# Mutating an antibody Fv against a pyridoxamine 5'-phosphate oxidase domain protein

The target is a pyridoxamine 5'-phosphate oxidase N-terminal domain-containing protein from the Patescibacteria group, possibly a single domain of it.

Target sequence: MGKRTNVLIGQDIFKFLNKNGIMTLATQSSKGPWVCTVYYGIDKDMNLYIVTDPNSIHGKDMTKNNKIAFNIFDSHQKIFGPKKGIQGSGTIEKVKGIINLTKALALWHKQNPGVEKEITIKEVIKFADTNIWRITPKYLKFFNKELYAPEEYGIWEA

Starting Fv: VH: QVQLVQSGAEVKKPGASVKVSCKGSGYNFTEYVMHWVRQAPGQRLEWIGEIIVLKREARYNQKFKGRVTLTVDISASTAYMELSSLRSEDTAVYYCARKKLFTPYIDIWGQGTLVTVSS VL: DVVMTQSPLSLPVTPGEPASISCRSSQSLLFEDIMNFLNWYLQKPGQSPQLLIYGASNRASGVPDRFSGSGSGTDFTLKISRVEAEDVGVYYCMQSFNEPMTFGQGTKVEIK

Modelled complex:
Amino acid sequence: MGKRTNVLIGQDIFKFLNKNGIMTLATQSSKGPWVCTVYYGIDKDMNLYIVTDPNSIHGKDMTKNNKIAFNIFDSHQKIFGPKKGIQGSGTIEKVKGIINLTKALALWHKQNPGVEKEITIKEVIKFADTNIWRITPKYLKFFNKELYAPEEYGIWEA
Amino acid sequence: QVQLVQSGAEVKKPGASVKVSCKGSGYNFTEYVMHWVRQAPGQRLEWIGEIIVLKREARYNQKFKGRVTLTVDISASTAYMELSSLRSEDTAVYYCARKKLFTPYIDIWGQGTLVTVSS
Amino acid sequence: DVVMTQSPLSLPVTPGEPASISCRSSQSLLFEDIMNFLNWYLQKPGQSPQLLIYGASNRASGVPDRFSGSGSGTDFTLKISRVEAEDVGVYYCMQSFNEPMTFGQGTKVEIK
Repeated sequence: MGKRTNVLIGQDIFKFLNKNGIMTLATQSSKGPWVCTVYYGIDKDMNLYIVTDPNSIHGKDMTKNNKIAFNIFDSHQKIFGPKKGIQGSGTIEKVKGIINLTKALALWHKQNPGVEKEITIKEVIKFADTNIWRITPKYLKFFNKELYAPEEYGIWEA
Repeated sequence: QVQLVQSGAEVKKPGASVKVSCKGSGYNFTEYVMHWVRQAPGQRLEWIGEIIVLKREARYNQKFKGRVTLTVDISASTAYMELSSLRSEDTAVYYCARKKLFTPYIDIWGQGTLVTVSS
Repeated sequence: DVVMTQSPLSLPVTPGEPASISCRSSQSLLFEDIMNFLNWYLQKPGQSPQLLIYGASNRASGVPDRFSGSGSGTDFTLKISRVEAEDVGVYYCMQSFNEPMTFGQGTKVEIK
């Protein structure tokens, strides 16, 4: 019963993630929290892939502490209109190995159409270390009054 | 115009080492992964390993781990494969081959280098 | 390791006639419904391999349209619609889905 409910909520979350492409990513360090906006790709297991500078504040944070949180929503939602959003937490790691990098970038381009591969390749080669990262979600809260009543949200756990 | 030019044929005795060079021209050397592949007589093409040129990061087929070293000299646009502790089974044509970063295919191959290992 | 199996291993052909080569992998090469990590190469006599087809069905630059690739997952086919004398050589399929990258046995195409 609980695992079946978790699977169904996961399917709902996957559909929502596929329809979106931008997240607010939260990182942490001993100096406190930080946030940034990143574009993502997604695989069939709901892992998320981002391309972001490893030498940025959030890149340095994630290198030292792999625990992250993120939020996905439509910023044009009106206060009294339909609302949908995901709040999540999980872990992040750099993608290693050329096969895994190739796969990750393919997923990213699928989610971000109109970005030429040459532009993305140029961004990746700027850095001595990889700038392609994988997020493994551990806990996802999907706010959606249309799908989830009376609680108004569903919970998915890894 | 795009070319990978390899060093010439080598004859070696068992136990020796060989270092094959591969010079790239006509393209931006650092935008590619250099692969090494060999073919012994009557056998399949066999992947030896790869090096991400810009990062100098090598990965190896486990069959060769411990005996093969892949390196690059970016200023010379040249990749190297060194294979140590040679055996007669290592007699093969050795190819370098490039793959553009983040594509799933090798596109240009060098001409091959015959390495013969005999006593 | 992913095992790649080609058939036939020898393919004598008459110029102007079609040819077909099969390649089977021991596991699926289809990644996330995006592409198949299956490529085809031709090694002409005395030459190094050259890329013909990538991603199962995409012709490389400069490859004549008489070459076509099809298939998905574990079963793939290379077709030559009208074989020309310059098409002789050994054809290889190759997977780039998992390390180590692996090749089929090769199919020797020759004029009979």

The site includes a helical stretch from I98 to K110, which mixes hydrophobic residues with lysines, and the helical residues I121, V124 and I125. Around them lie K96 and G97, the F127–T130 loop, and D43 and K44. Target residues carry no prefix, while H: and L: mark the binder's heavy and light chains, each numbered sequentially. All structures and outcomes here are computed, and none has been confirmed by experiment.

## CDR-L1 and the K103–K110 face

Round 1 makes L:E32D/L:I34V/L:F97L, which is predicted to fall far short of the starting design. At the start, L:E32 lies against D43, K44 and L107 and hydrogen bonds to the K44 backbone. L:I34 covers A106, L107 and K110, while L:F97 in CDR-L3 meets K103. Shorter side chains may not reach these partners, but the variant cannot be placed reliably, so the cause stays open.

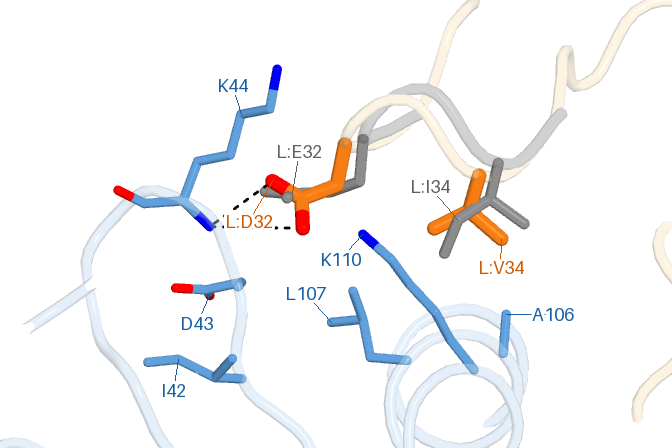
L:E32D and L:I34V near D43, K44, L107 and K110, with old side chains gray, new ones orange and target residues blue. Dashes in these pictures mark polar contacts in a single prediction; the text counts only contacts that most of the models share.

Round 2 makes L:F31D/L:I34Q, and the modelled interface is plausibly far less stable. L:F31 ordinarily rests on K103 and L107, beside the surface that L:I34 covers. Polar replacements probably suit this patch of leucine and lysine hydrocarbon poorly, although there is no dependable pose to check. The starting Fv remains the working design.

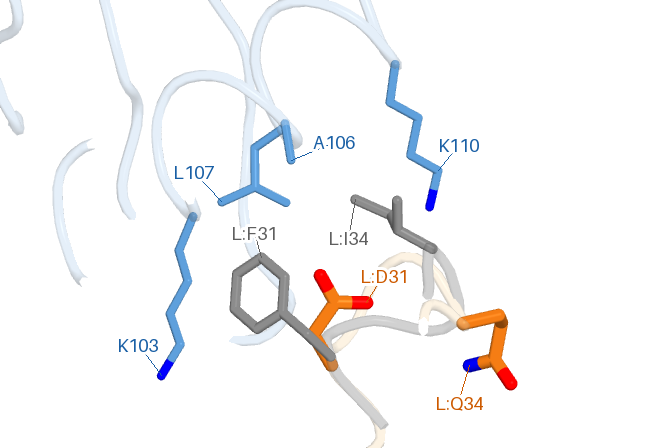
L:F31D and L:I34Q laid onto the earlier pose, with K103, A106, L107 and K110.

## CDR-H2 and the A128–T130 loop

With H:K55F/L:F31Y in round 3, the predicted association seems to hold. H:K55 only grazes A128, D129 and T130, whereas phenylalanine settles against A128 and D129. L:Y31 keeps the contact with K103 but loses L107. A gain and a loss may cancel, or both changes may matter little. Neither is kept.

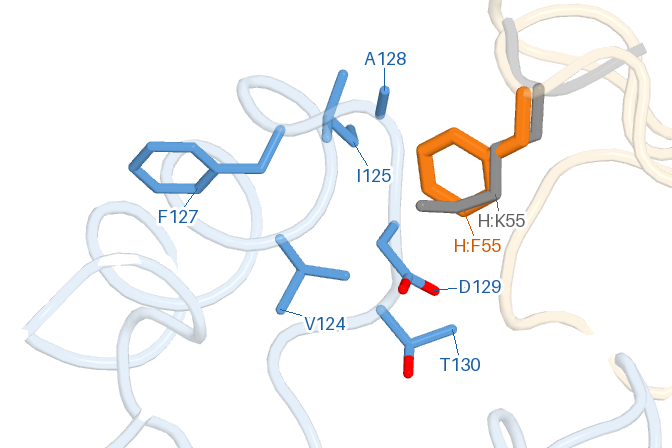
H:K55F beside A128, D129 and T130.

Round 4 makes H:L54I/H:K55F/L:F97Y, which is predicted to outperform the working design. H:F55 now lies along A128, D129 and T130, suggesting that a flat ring covers this loop better than a flexible lysine. H:I54 still meets I125, and L:Y97 keeps both the packing and the backbone hydrogen bond with K103. Elsewhere, H:E50 gains a hydrogen bond to the I98 backbone and H:F102 reaches I121, while L:E99 leaves I99. The credit cannot be divided, and all three mutations carry forward.

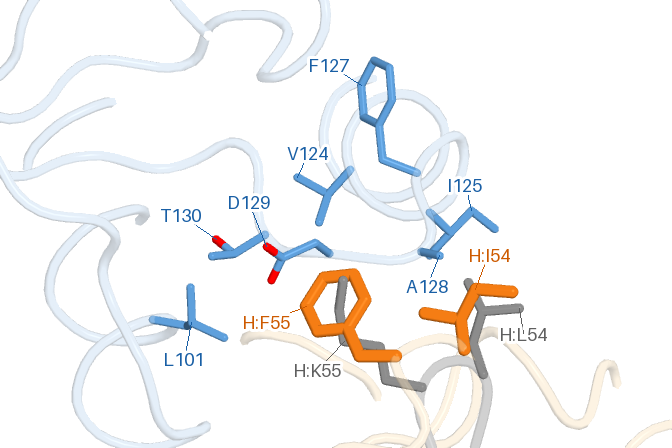
H:L54I and H:K55F with I125 and the F127–T130 loop.

After H:F55I/L:F31W in round 5, the computed interface is plausibly less stable. Isoleucine keeps A128 and D129 but misses T130. Tryptophan trades L107 for D43 and hydrogen bonds to the K103 backbone. In CDR-H3, H:L101 gains I125, while H:K100 loses a salt bridge to E118. The new contacts apparently do not repay the losses, and the pair is dropped.

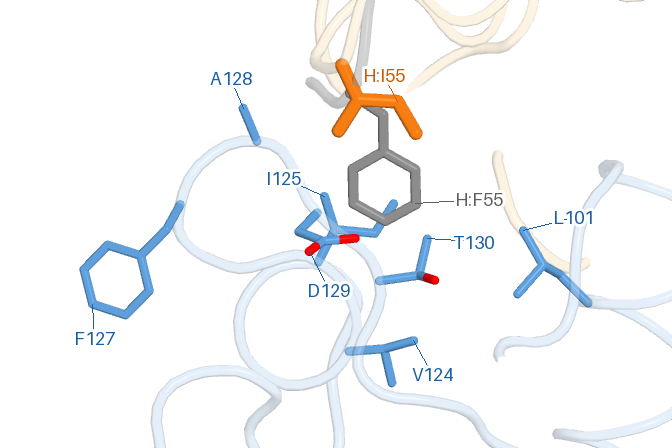
H:F55I with I125, A128, D129 and T130.

With H:E50V/H:F55I/H:K99L in round 6, the modelled association seems about unchanged. Valine still touches I98 but cannot make the glutamate's hydrogen bond, and H:I55 again misses T130. H:L99 lacks the lysine's steady contact with I98, while L:M101 picks up I99. The E118 salt bridge disappears, but so does the like-charge approach of H:E31 to E118, so the effects may offset. The working design stays as it is.

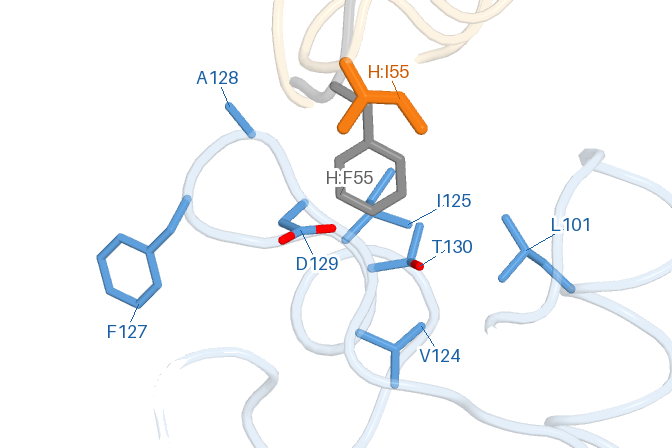
H:F55I shown with V124, I125 and the F127–T130 loop.

## Light- and heavy-chain contacts across the site

Round 7 makes H:K100A/L:E32D/L:Y97L, which is expected to underperform the working design. Alanine removes the salt bridge to E118. L:D32 forms a salt bridge with K110 but gives up D43 and the hydrogen bond to the K44 backbone. L:L97 preserves its contacts with K103, although L:F37 loses that residue. The new charge pair seems insufficient compensation, and the set is discarded.

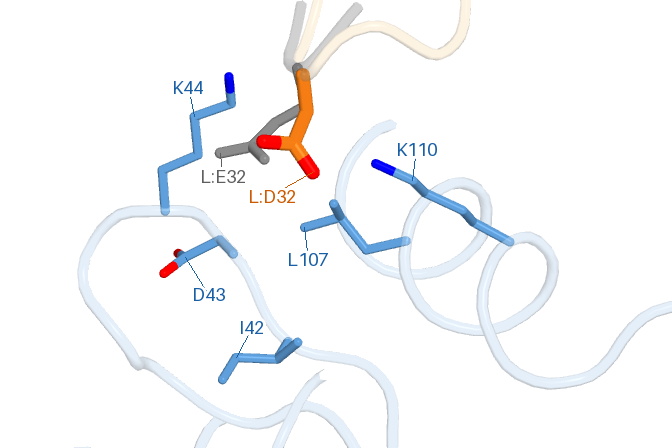
L:E32D among D43, K44, L107 and K110.

Round 8 makes H:I54V/L:F31V/L:I34V, and the predicted interface is plausibly much less stable. H:V54 still reaches I125, but L:V31 retains only L107 and L:V34 only K110. H:E50 also loses its hydrogen bond to I98, although L:N98 gains one to K103 and L:E99 returns to I99. Trimming three hydrophobic side chains together probably leaves too little of the target covered. None is retained.

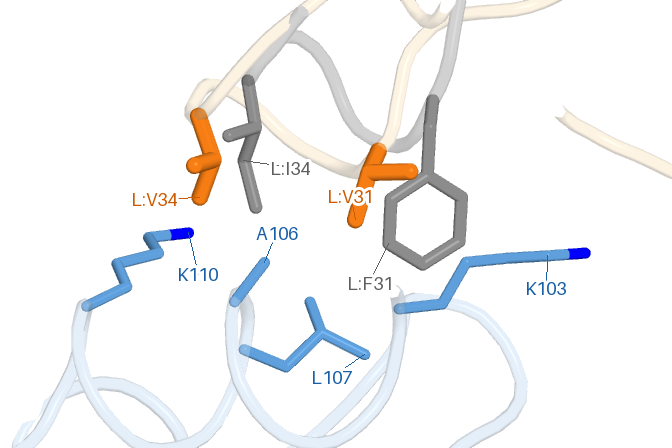
L:F31V and L:I34V facing K103, A106, L107 and K110.

With H:F55H/L:F31D in round 9, the computed association seems to deteriorate sharply. The phenylalanines that cover A128–T130 and the K103 and L107 patch both become more polar, and no trustworthy placement emerges. L:F31D is shared with round 2, which casts suspicion on a carboxylate here, though neither round isolates it. The working design is unchanged.

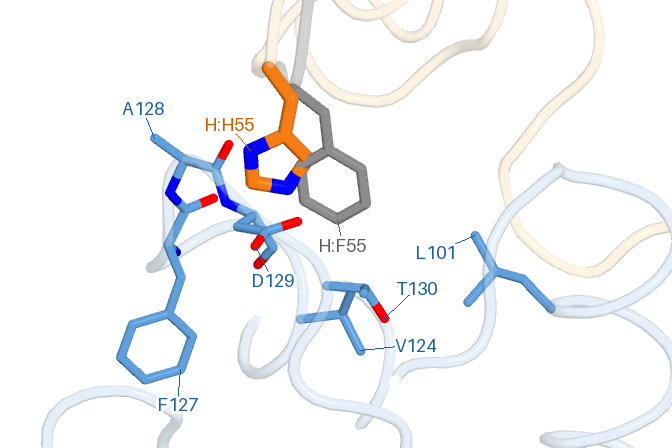
H:F55H laid onto the earlier pose, near F127, A128, D129 and T130.

## The loops around I98, I99 and I125

Round 10 makes H:K99H/H:L101K in CDR-H3, which is predicted to roughly match the working design. H:H99 touches I125 where the lysine touches I98. H:L101 only skims I98, I121 and I125, and its replacement finds no steady partner, so there may be little to lose at that position. H:I52 leaves I98 and H:I54 leaves I125, while L:M101 gains I99 and H:E31 is no longer near E118. The pair is not adopted.

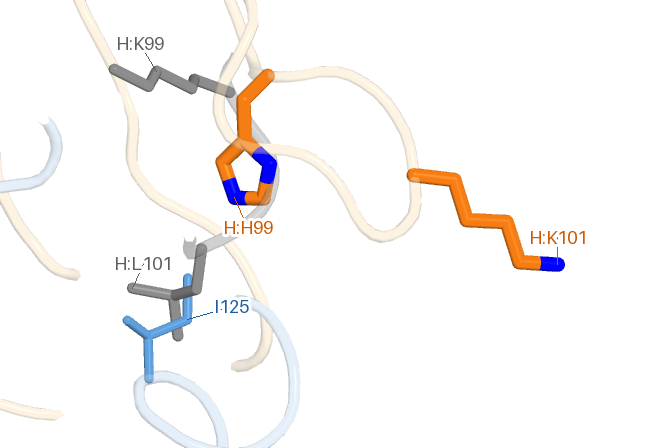
H:K99H and H:L101K near I125, with the old binder laid onto the new pose.

After H:I54L/L:N98I in round 11, the modelled interface is plausibly less stable. The restored leucine contacts I125 as the isoleucine does. L:N98 is in marginal contact with I99 and K103, and L:I98 just brushes I99. These local differences explain little. H:K100 loses its salt bridge as H:E31 also parts from E118, but round 6 tolerates the same changes. Both mutations are set aside.

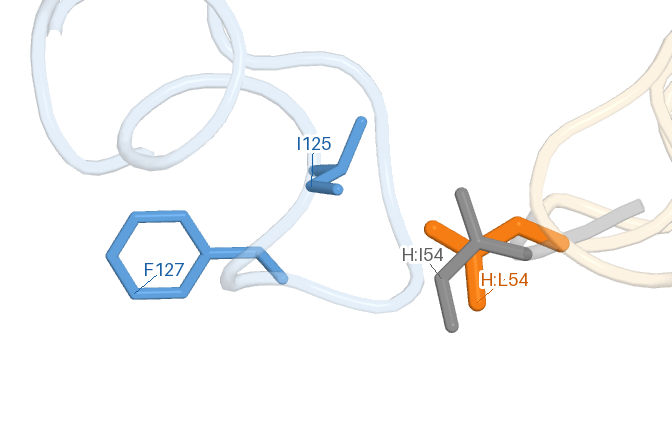
H:I54L beside I125 and F127.

With H:K99L/L:S96A in round 12, the predicted association seems to improve. Leucine takes over the lysine's contact with I98, and L:A96 in CDR-L3, like the serine, hardly reaches I99. H:I52 gains G97, L:M101 gains I99, and H:E31 no longer sits close to E118. Less polar side chains may suit the neighbourhood of the two target isoleucines. However, H:K99L also belongs to the neutral set of round 6, so its value may depend on its companions. Both mutations join the working design.

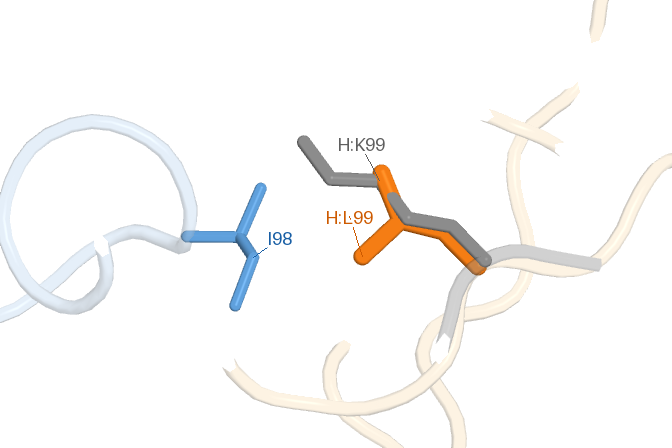
H:K99L next to I98.

## CDR-L1 and the heavy-chain rim

Round 13 makes L:I34L/L:F37R, which is predicted to outperform the working design. L:L34 has no steady contact where isoleucine covers A106, L107 and K110. L:R37 only skirts T102 and A106, whereas phenylalanine rests on T102 and K103. L:D33 gains A106 but loses a salt bridge to K44, H:E31 leaves I125, and H:L99 leaves I98. These changes are mostly losses and do not explain the improvement. Both mutations carry forward.

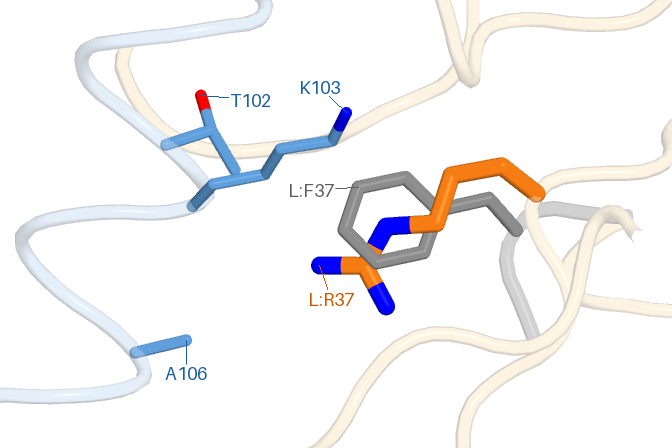
L:F37R with T102, K103 and A106.

Round 14 makes H:I54R/H:T103D/L:E32D, and the computed interface is plausibly far less stable. H:I54 by now only grazes I125 and A128, while arginine reaches K126 and F127 and hydrogen bonds to the K126 backbone. H:D103 loses the threonine's faint contact with T102. L:D32 again exchanges the K44 hydrogen bond for a K110 salt bridge. Despite new contacts along K96–I98, H:F102 comes away from L101, L105 and I121. That lost hydrophobic packing may outweigh the polar gains, and the set is rejected.

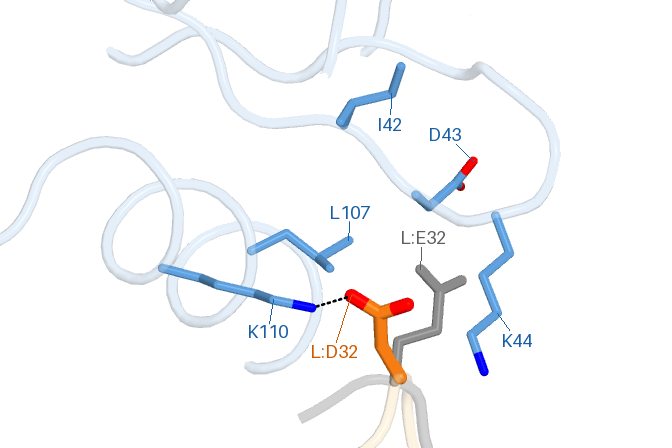
L:E32D with I42, D43, K44, L107 and K110.

With H:F55L/H:E57L/L:Y97F in round 15, the predicted association seems to deteriorate greatly. H:L55 gains I125 but loses T130, and H:L57 lacks the glutamate's slight contact with K96. L:F97 meets K103 as tyrosine does. L:E32 loses its backbone hydrogen bond to K110, L:L34 replaces L:D33 against A106, and H:R59 gains K96. Such modest shifts only partly account for so large a drop. The mutations are not kept.

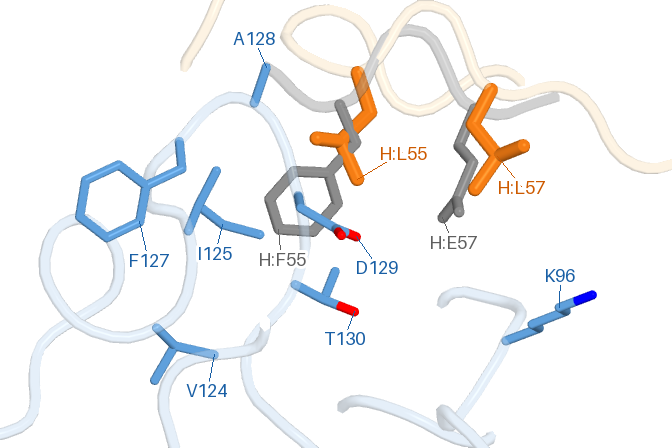
H:F55L and H:E57L with K96, I125, A128, D129 and T130.

## The whole interface

The best design comes from round 13 and is predicted to be far better than the start. It carries H:L54I/H:K55F/H:K99L and L:I34L/L:F37R/L:S96A/L:F97Y.

Final Fv: VH: QVQLVQSGAEVKKPGASVKVSCKGSGYNFTEYVMHWVRQAPGQRLEWIGEIIVIFREARYNQKFKGRVTLTVDISASTAYMELSSLRSEDTAVYYCARLKLFTPYIDIWGQGTLVTVSS VL: DVVMTQSPLSLPVTPGEPASISCRSSQSLLFEDLMNRLNWYLQKPGQSPQLLIYGASNRASGVPDRFSGSGSGTDFTLKISRVEAEDVGVYYCMQAYNEPMTFGQGTKVEIK

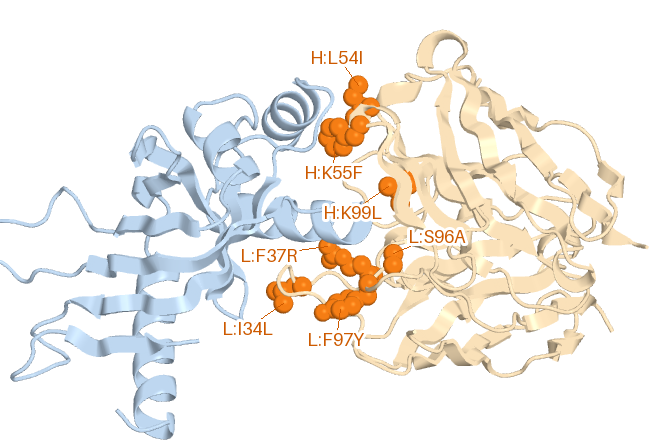
The final complex, with the target pale blue, the binder pale orange and the side chains that differ from the start as orange spheres.

The predictions favor a hydrophobic centre supported by hydrogen bonds involving backbone atoms. H:F102 sits against L101, L105, I121, V124 and I132, though its importance is inferred from contacts, since it is never mutated. H:V33 and H:E50 meet I98, H:I52 and H:R59 meet G97, and L:M101 covers I99. Nearby, the nonpolar pair H:L99 and L:A96 is favored.

Around that centre, the favored design has an aromatic ring at H:55 spanning A128–T130 and another at L:31 covering both K103 and L107. A glutamate at L:32 is long enough to reach the K44 backbone. L:Y97 holds K103, although its backbone hydrogen bond does not require tyrosine. L:L34 and L:R37 are favored together, for reasons the contacts leave unclear.

The predictions discourage aspartate at L:31 or L:32, trimming the CDR-L1 hydrophobic residues to valine, and changes that draw H:F102 off its hydrophobic partners. Each warning rests on combined mutations. In these models, a new salt bridge or hydrogen bond is no assurance of a better design when existing packing is lost along with it.